The target was shikimate kinase from Flavobacteriaceae.

Target sequence: MKIFLCGYMGSGKSVVAKRLAEKLKFPLIDIDDQIALIEHKSIPEIFKSRGELFFRKRENQVLQDVLEDPASLLISLGGGTPCYANNLEMILNGKDSVLIYLKASVGFLTNRLASEKDTRPLISHLKSDEDLEDFIRKHLFERSYYYNQAHWKIPVEGKDIDSIVDEIIENLK

Starting nanobody, numbered sequentially along the chain: QLQLVESGGGLVQAGGSMRLSCAASRNDGILMMGWHRQAPGKQRELVAKIFLKLTNYADSVKGRFTISRDNTKNTVYLQMNSLKVEDTAVYYCAADNNNTGETYWGQGTQVTVSS

Predicted starting complex, target first:
């Protein structure tokens, strides 16, 4: 079984992934972290030294390898992973594969990301909460075309991590 | 505890070939394995990593060394071709637990390349 999590930054995807992997006893693959580990470089260093095309090829190859591996795996996707190459198609059509979208509103994401702005390269240059909300609205709008194709969509607002994880486990039967 | 057992080291002439093996006692959560080496008076350095089928190599060994994995035996291999005297080192197998972030190390195997 392959369980893929997608969602915009600030949706709590990483924390949900860790808790879910713990309960299911699945190995957890964070796509971005895994690429950084194998390349022995941070994501910004990979983009700078090898370019975005190289990163996206590695990303696509990891997904192919994950889908071919017989083990049960939990995969936390990067925010952009579903949007590139044939990544979304491979995940949706994969044998015994489910894609789960952790859905949150622009307002919720803006409030959560306001305190994390300096640590996230995509938003670290934005100077006001209004600029942040405008960026998130446009960026999420572009990505939502891909996220909304997920097999399952789980609203995360007003739920603690354990409630989200229990909802996922219940839906897996 | 996860244990890593290296084998295949020894003495070889420059230009020769050697294959190292590393067997893991378990495969729970072990998705990345690799080889590091430590030459006398130097720090331990990455040689090669494998994650599923994705590989990465140190520049000094690209085109000469090949890492591979047999998932049915929980074993990783390092094929070393066109060996040079500067490849002389203790070679350590490494395995990473994806969920804990913990790295496990073998005891090492000596590779000595004579001129």
């Amino acid at each position: 079984m392959k369980i893929f999590l997608c969602g915009y930054m600030g949706s709590g995807k990483s924390v949900v992934a860790k808790r879910l992997a713990e309960k299911l006893k699945f190995p957890l693959i964070d796509i971005d972290d895994q690429i950084a580990l194998i390349e022995h470089k941070s994501i910004p260093e990979i983009f700078k030294s090898r370019g975005e095309l190289f990163f996206r090829k590695r990303e696509n190859q990891v997904l192919q390898d994950v889908l071919e591996d017989p083990a049960s795996l939990l995969i936390s996707l990067g925010g952009g992973t579903p949007c590139y190459a044939n990544n979304l198609e491979m995940i949706l059509n994969g044998k015994d594969s489910v894609l789960i979208y952790l859905k949150a509103s622009v307002g919720f994401l803006t409030n959560r990301l306001a305190s994390e702005k300096d640590t996230r390269p995509l938003i670290s240059h934005l100077k006001s909460d209004e600029d942040l909300e405008d960026f998130i609205r446009k960026h999420l709008f572009e990505r939502s075309y891909y996220y909304n194709q997920a097999h399952w969509k789980i609203p995360v607002e007003g739920k603690d991590i354990d409630s989200i994880v229990d909802e996922i486990i219940e839906n897996l039967k | 505890q996860l244990q890593l057992v290296e084998s295949g080291g020894g003495l070889v002439q420059a230009g020769g070939s050697m294959r190292l093996s590393c067997a893991a006692s378990r495969n729970d959560g072990i998705l990345m394995m690799g080889w590091h080496r430590q030459a006398p008076g130097k720090q331990r350095e990455l040689v090669a990593k494998i994650f599923l089928k994705l590989t990465n190599y140190a520049d000094s060994v690209k085109g000469r060394f090949t890492i591979s994995r047999d998932n049915t035996k929980n074993t990783v291999y390092l094929q070393m071709n066109s060996l040079k005297v500067e490849d002389t080192a203790v070679y350590y197998c490494a395995a990473d637990n994806n969920n804990t972030g913990e790295t496990y190390w073998g005891q090492g195997t000596q590779v000595t390349v004579s001129s």

All of the structures and binding outcomes described here came from computation, and none was measured.

## Gly101 to Lys

Changing the binder's Gly101 to Lys, in CDR3, left predicted binding about the same. Neither glycine nor lysine kept a steady contact with the target, so the added positive charge had no evident partner. The starting design remained the current lead.

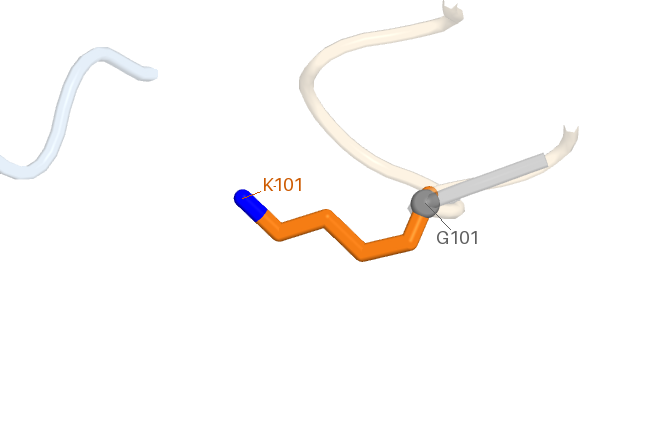
Gly101 to Lys, with the old residue in gray and the new in orange; target residues, blue in close-ups, are here too distant to be drawn. Only one of the repeated predictions is pictured each time, with dashes for its possible hydrogen bonds; the discussion ignores those that don't recur across predictions.

## Leu31 to Phe

The CDR1 substitution Leu31 to Phe was predicted to impair binding severely. Leucine had rested against a nonpolar patch formed by the target's Pro27, Ile29 and Leu73. With phenylalanine, the binder could not be placed reliably, so its new contacts were unknown. A larger, rigid ring may have fitted this patch poorly despite being hydrophobic, and leucine was kept.

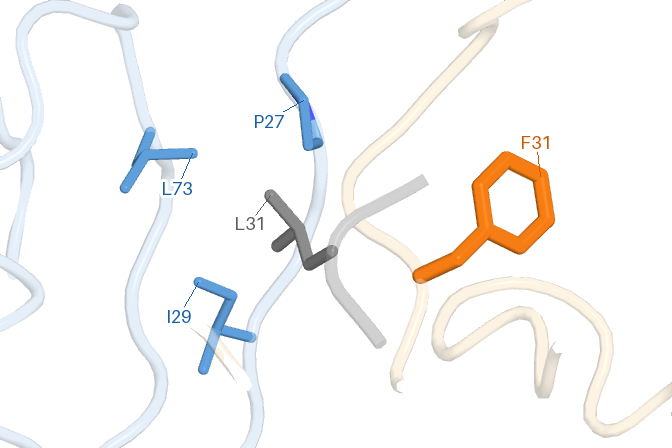
Leu31 to Phe, beside the target's Pro27, Ile29 and Leu73.

## Leu31 to Ile

The variant carrying Leu31 to Ile was a far poorer predicted binder than the current lead and was dropped. It yielded no dependable arrangement on the target. Isoleucine matches leucine in size and nonpolar character but branches nearer the backbone, which suggests that the fit against the target's Pro27, Ile29 and Leu73 depended on side-chain shape.

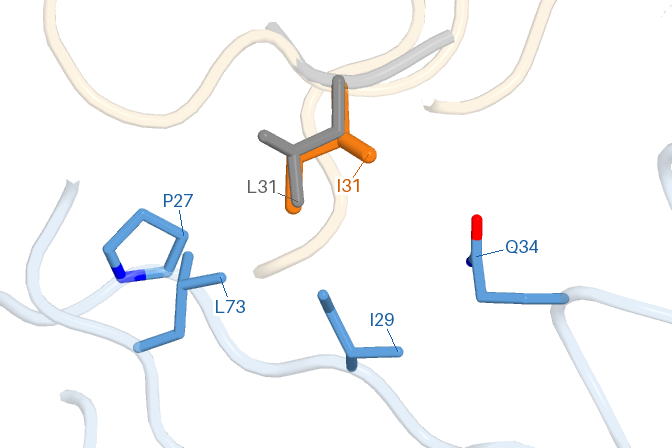
Leu31 to Ile, with target residues Pro27, Ile29, Gln34 and Leu73.

## Asp96 to Tyr

For Asp96 to Tyr, in CDR3, the predicted effect was positive. Neither residue touched the target consistently, so the contacts did not explain the gain. Exchanging a small acidic group for a neutral aromatic one may have influenced how the loop sat. This variant became the current lead.

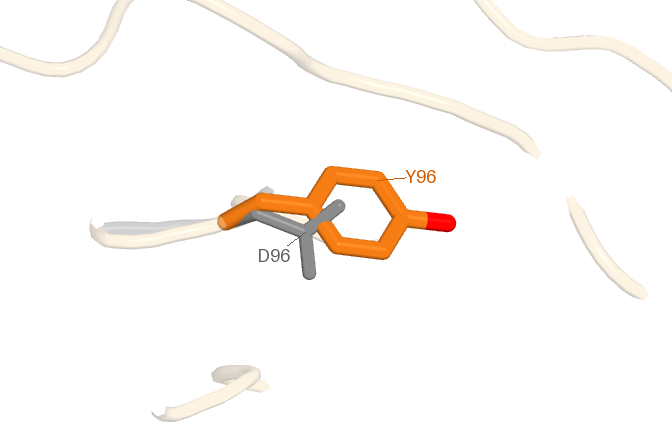
Asp96 to Tyr, with no target residue near enough to be drawn.

## Asn99 to Asp

Asn99 to Asp, also in CDR3, was predicted to diminish binding greatly. Asparagine had hydrogen-bonded to the backbone of the target's Phe26 and Leu28 while lying against Pro27, whereas the aspartate variant could not be positioned with confidence. Aspartate has almost the same shape, but it is negatively charged and lacks the amide donor. Such a charge was plausibly unwelcome near backbone carbonyl oxygens. Asn99 stayed.

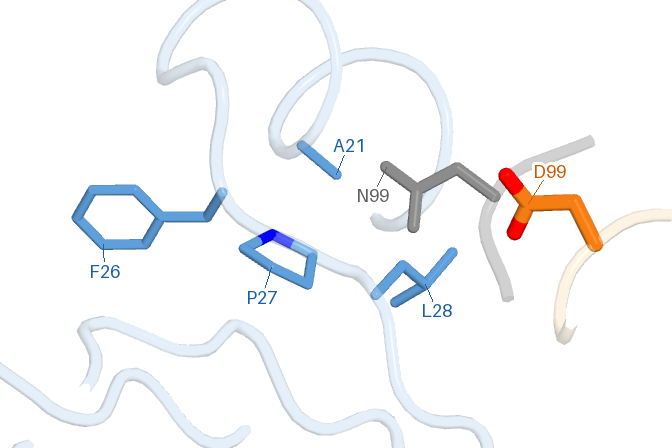
Asn99 to Asp, near the target's Ala21, Phe26, Pro27 and Leu28.

## Leu31 to Tyr

The predicted effect of Leu31 to Tyr in CDR1 was strongly negative, and the current lead was retained. Tyrosine still met the target's Pro27 and Leu73 but lost Ile29. In the binder's CDR3, Asn98 and Asn99 also lost their hydrogen bonds to the target backbone at Leu28 and Phe26, respectively. Together with the phenylalanine and isoleucine results, this pointed to a site closely matched to leucine, where a misfit could disturb a neighboring loop.

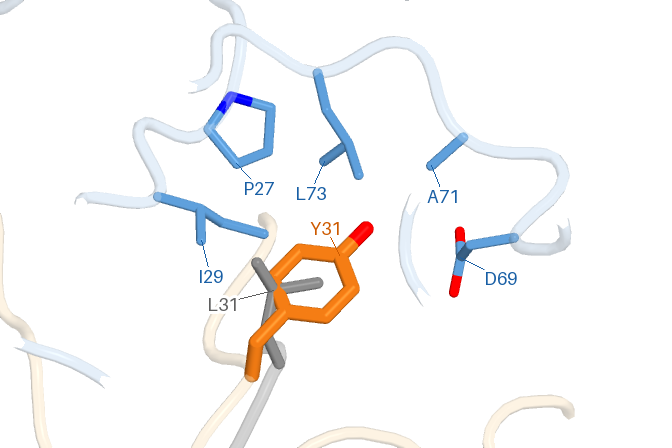
Leu31 to Tyr, among target residues Pro27, Ile29, Asp69, Ala71 and Leu73.

## Gly101 to Lys alongside Tyr96

Made this time on the design containing Tyr96, Gly101 to Lys was predicted to improve binding. The lysine still had no lasting contact of its own, but the binder's Tyr96 now lay against the target's Leu37. Replacing a flexible glycine may have favored a CDR3 conformation that brought the ring onto this nonpolar side chain, which would explain why the same substitution had been neutral alongside Asp96. The variant with both Tyr96 and Lys101 became the current lead.

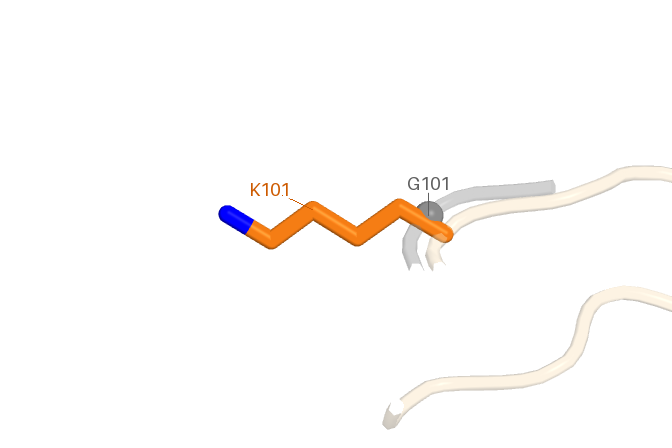
Gly101 to Lys, with no target residue within drawing range.

## Thr55 to Glu

Thr55 to Glu, in CDR2, made no appreciable difference to predicted binding and was not adopted. Threonine only grazed the target's Arg58, and glutamate did the same. Although the new side chain and the arginine carried opposite charges, no salt bridge formed.

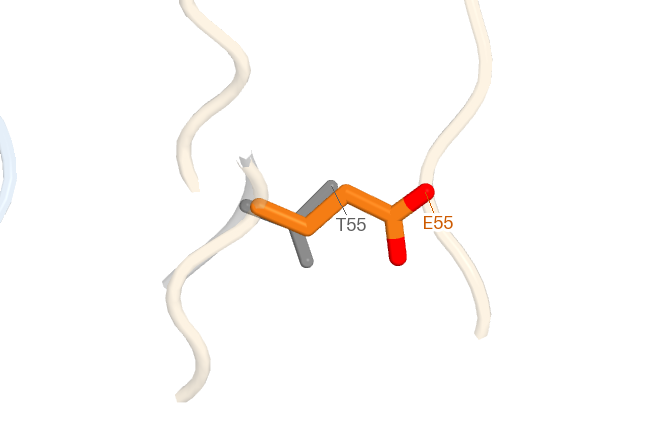
Thr55 to Glu, with no target residue close enough to appear.

## Gly29 to Ser

With Gly29 to Ser in CDR1, predicted binding was essentially unchanged. Both residues made only glancing contact with the target's Pro27. Serine was probably too small to add a useful contact surface, and the current lead kept its glycine.

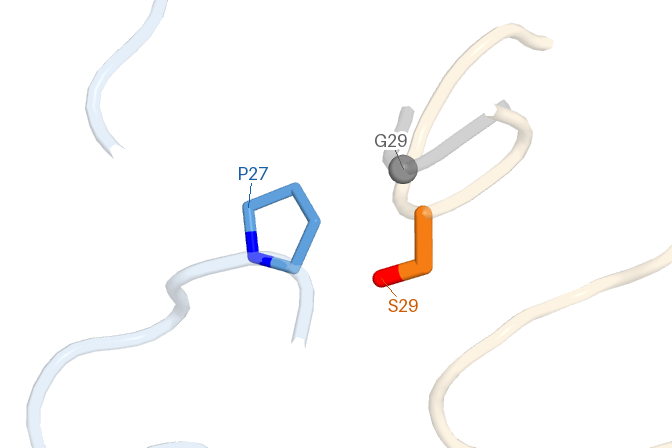
Gly29 to Ser, next to the target's Pro27.

## Asn98 to Thr

The CDR3 substitution Asn98 to Thr gave a much poorer predicted binder. Threonine preserved the hydrogen bond to the backbone of the target's Leu28 but not the one to Gln34, and the binder's Leu54 lost contact with the target's Val62. There were gains too, as the binder's Asn99 settled against the target's Leu28 and Lys101 formed a salt bridge with the target's Asp33. These did not compensate, suggesting that the longer amide side chain mattered for reaching both Leu28 and Gln34. Asn98 was retained.

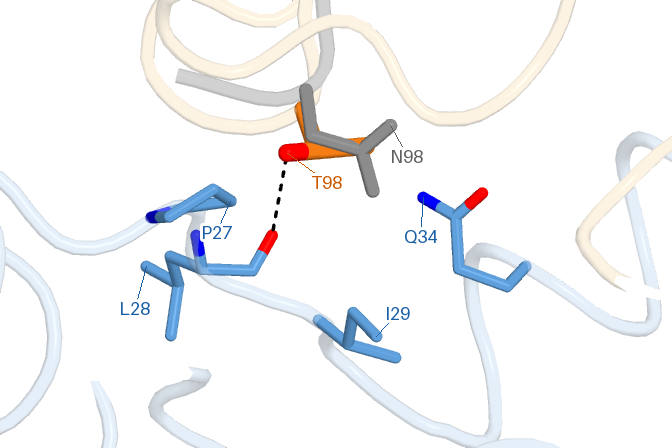
Asn98 to Thr, with the target's Pro27, Leu28, Ile29 and Gln34.

## Phe51 to Asn

Changing Phe51 to Asn in CDR2 was predicted to impair binding sharply. The phenylalanine ring had nestled among the target's Ile29, Gln34, Ile38 and Val62, and without it no trustworthy model of the complex emerged. A small polar amide was presumably unable to cover this largely hydrophobic surface. The variant was set aside.

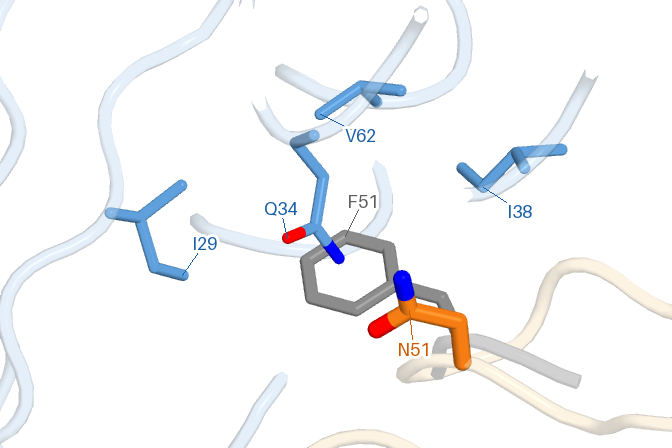
Phe51 to Asn, amid target residues Ile29, Gln34, Ile38 and Val62.

## Met32 to Glu

Met32 to Glu, in CDR1, had a large negative predicted effect and was not carried forward. Methionine had lain across Leu37 and Ile38 on a target helix. Glutamate gave up that packing and hydrogen-bonded to the target's Gln34 instead. The new bond apparently could not repay the lost nonpolar contact and the cost of drawing a charged group partly out of water.

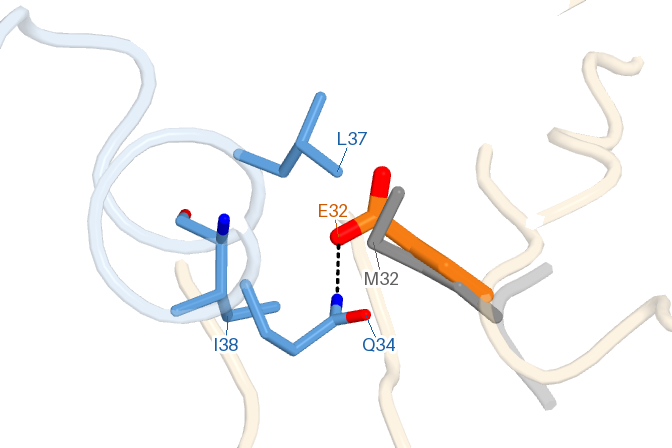
Met32 to Glu, beside the target's Gln34, Leu37 and Ile38.

## Leu54 to Asp

In CDR2, Leu54 to Asp was predicted to diminish binding severely. Leucine had touched the target's Ile38, Arg58, Gln61 and Val62. Aspartate formed a salt bridge with Arg58 but also sat near the like charge of the target's Asp65.

Elsewhere, the binder's Leu46 parted from the target's His40, and its Asn56 lost both hydrogen bonding and packing with the target's Ile38. The binder's Lys49 gained a hydrogen bond to the Ile38 backbone, and Lys101 paired with the target's Asp33. Lost packing and charge repulsion probably outweighed the new polar contacts, and Leu54 was kept.

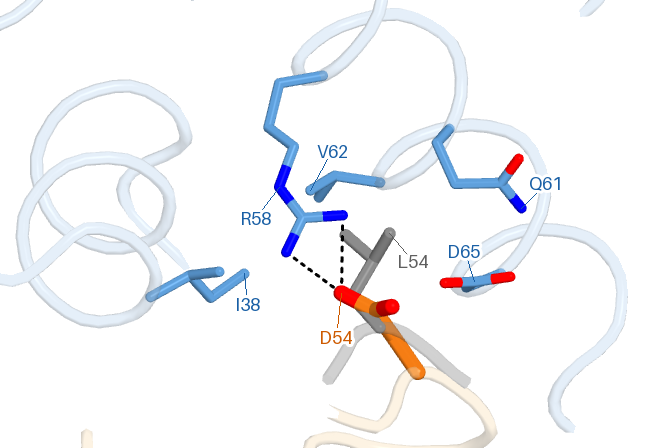
Leu54 to Asp, with target residues Ile38, Arg58, Gln61, Val62 and Asp65.

## Tyr96 to Asn

The CDR3 variant Tyr96 to Asn was a poorer predicted binder than the current lead. Where tyrosine had leaned on the target's Leu37, the shorter, more polar asparagine only brushed it. This supported the idea that the ring supplied useful nonpolar contact, and Tyr96 stayed.

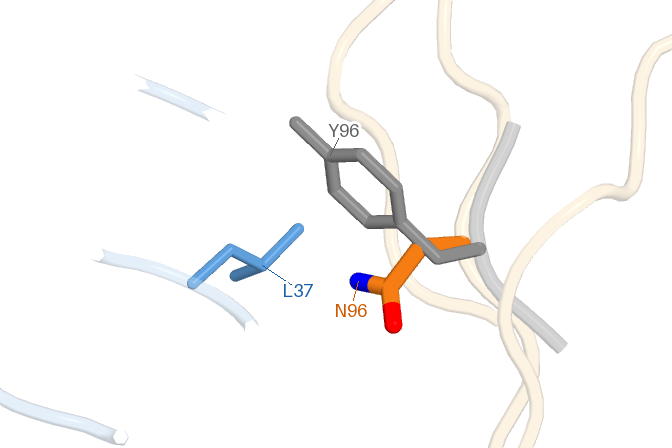
Tyr96 to Asn, near the target's Leu37.

## Asn99 to Tyr

The predicted effect of Asn99 to Tyr in CDR3 was roughly neutral, so the current lead stood. Tyrosine traded asparagine's hydrogen bonds and Pro27 contact for packing against the target's Lys25 and Phe26. The binder's Lys101 now touched the target's Leu28 and hydrogen-bonded to its backbone, while the binder's Leu31 lost the target's Pro27. Gains and losses seem to have balanced. Because the amide proved replaceable, the earlier aspartate result more likely reflected its charge, or the lack of any compensating contact.

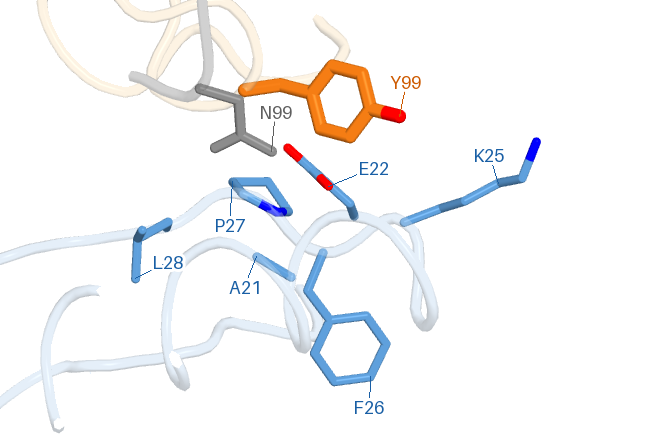
Asn99 to Tyr, with target residues including Lys25, Phe26, Pro27 and Leu28.

## Tyr96 to Arg

Tyr96 to Arg was predicted to impair binding and was not kept. Arginine reached from CDR3 to the target's Leu37 just as tyrosine had, so the contacts alone did not account for the decline. Since aspartate and asparagine had also fared worse here, a neutral aromatic ring may have suited the position better than a charged or small polar group.

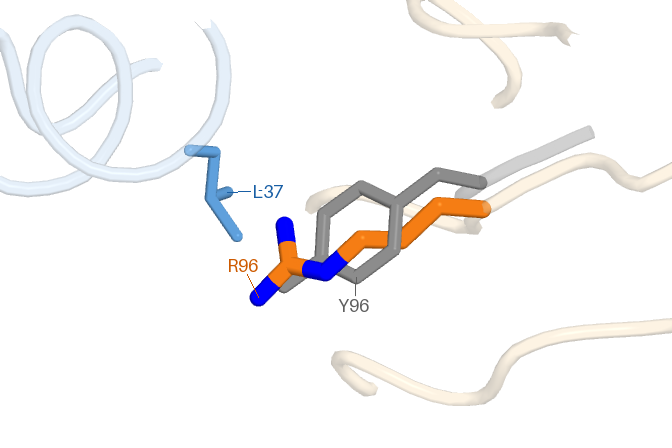
Tyr96 to Arg, beside the target's Leu37.

## Gly29 to Tyr

The CDR1 substitution Gly29 to Tyr was predicted to boost binding. Glycine had scarcely reached the target's Pro27, whereas tyrosine lay along Lys25, Phe26 and Pro27 in that target loop. The binder's Leu52 lost a contact with the target's Asp69, but the broad ring probably more than made up for it by covering a surface that serine had been too short to engage. This variant became the current lead.

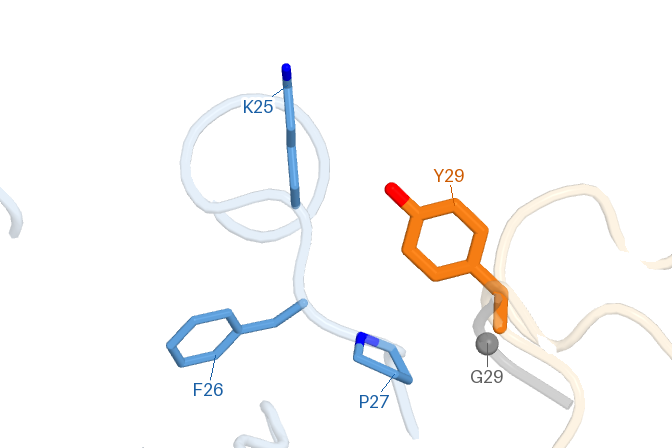
Gly29 to Tyr, alongside the target's Lys25, Phe26 and Pro27.

## Met32 to Tyr

Met32 to Tyr, in CDR1, produced a far poorer predicted binder. Tyrosine kept methionine's contact with the target's Leu37 but not with Ile38. The binder's Asn56 also lost its hydrogen bond and packing with Ile38, and Phe51 separated from the target's Val62.

In return, the binder's Lys49 hydrogen-bonded to the Ile38 backbone, while its Leu52 and Asn99 touched the target's Asp69 and Leu28, respectively. As with glutamate, the likely problem was the loss of a flexible nonpolar chain able to fit against both Leu37 and Ile38. Met32 was retained.

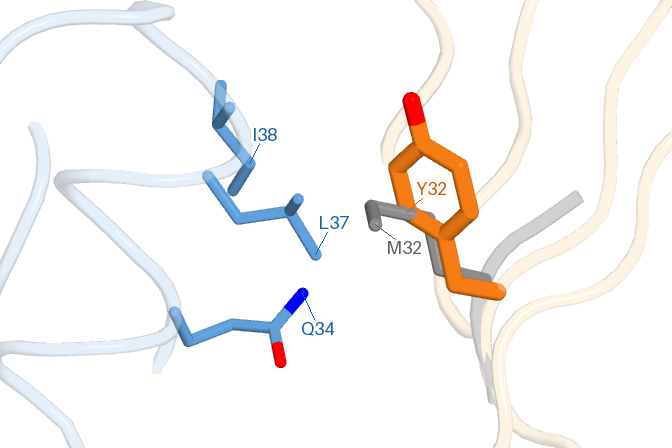
Met32 to Tyr, with the target's Gln34, Leu37 and Ile38.

## The final design and the target's preferences

The best design combined Gly29 to Tyr, Asp96 to Tyr and Gly101 to Lys. It was a far better predicted binder than the starting nanobody, and its interface was modeled with confidence.

Final sequence: QLQLVESGGGLVQAGGSMRLSCAASRNDYILMMGWHRQAPGKQRELVAKIFLKLTNYADSVKGRFTISRDNTKNTVYLQMNSLKVEDTAVYYCAAYNNNTKETYWGQGTQVTVSS

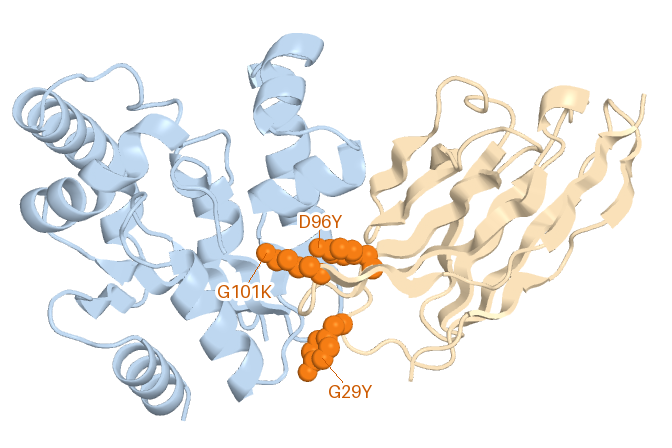
The final complex, with the target in pale blue, the binder in pale orange and the side chains that differ from the start as orange spheres.

The predictions favor a closely fitted nonpolar core. On the binder, this means Leu31 against the target's Pro27, Ile29 and Leu73, Met32 against Leu37 and Ile38, Phe51 against Ile29, Gln34 and Val62, and Leu54 against Arg58, Gln61 and Val62. They also favor an amide at binder position 98, linking the target's Leu28 backbone and Gln34, while position 99 accepts asparagine or tyrosine. The binder's Lys49, Lys53 and Asn56 made further polar contacts, but these positions were never varied.

Around that core, the predictions favor tyrosines at binder positions 29 and 96, covering the target's Lys25 to Pro27 loop and Leu37, with Lys101 apparently helping indirectly once Tyr96 is present. They disfavor acidic side chains at binder positions 32, 54 and 99, aromatic rings at 31 and 32, branching near the backbone at 31 and 98, and a small polar residue at 51. Above all, they argue against giving up well-fitted hydrophobic packing for a new hydrogen bond or salt bridge.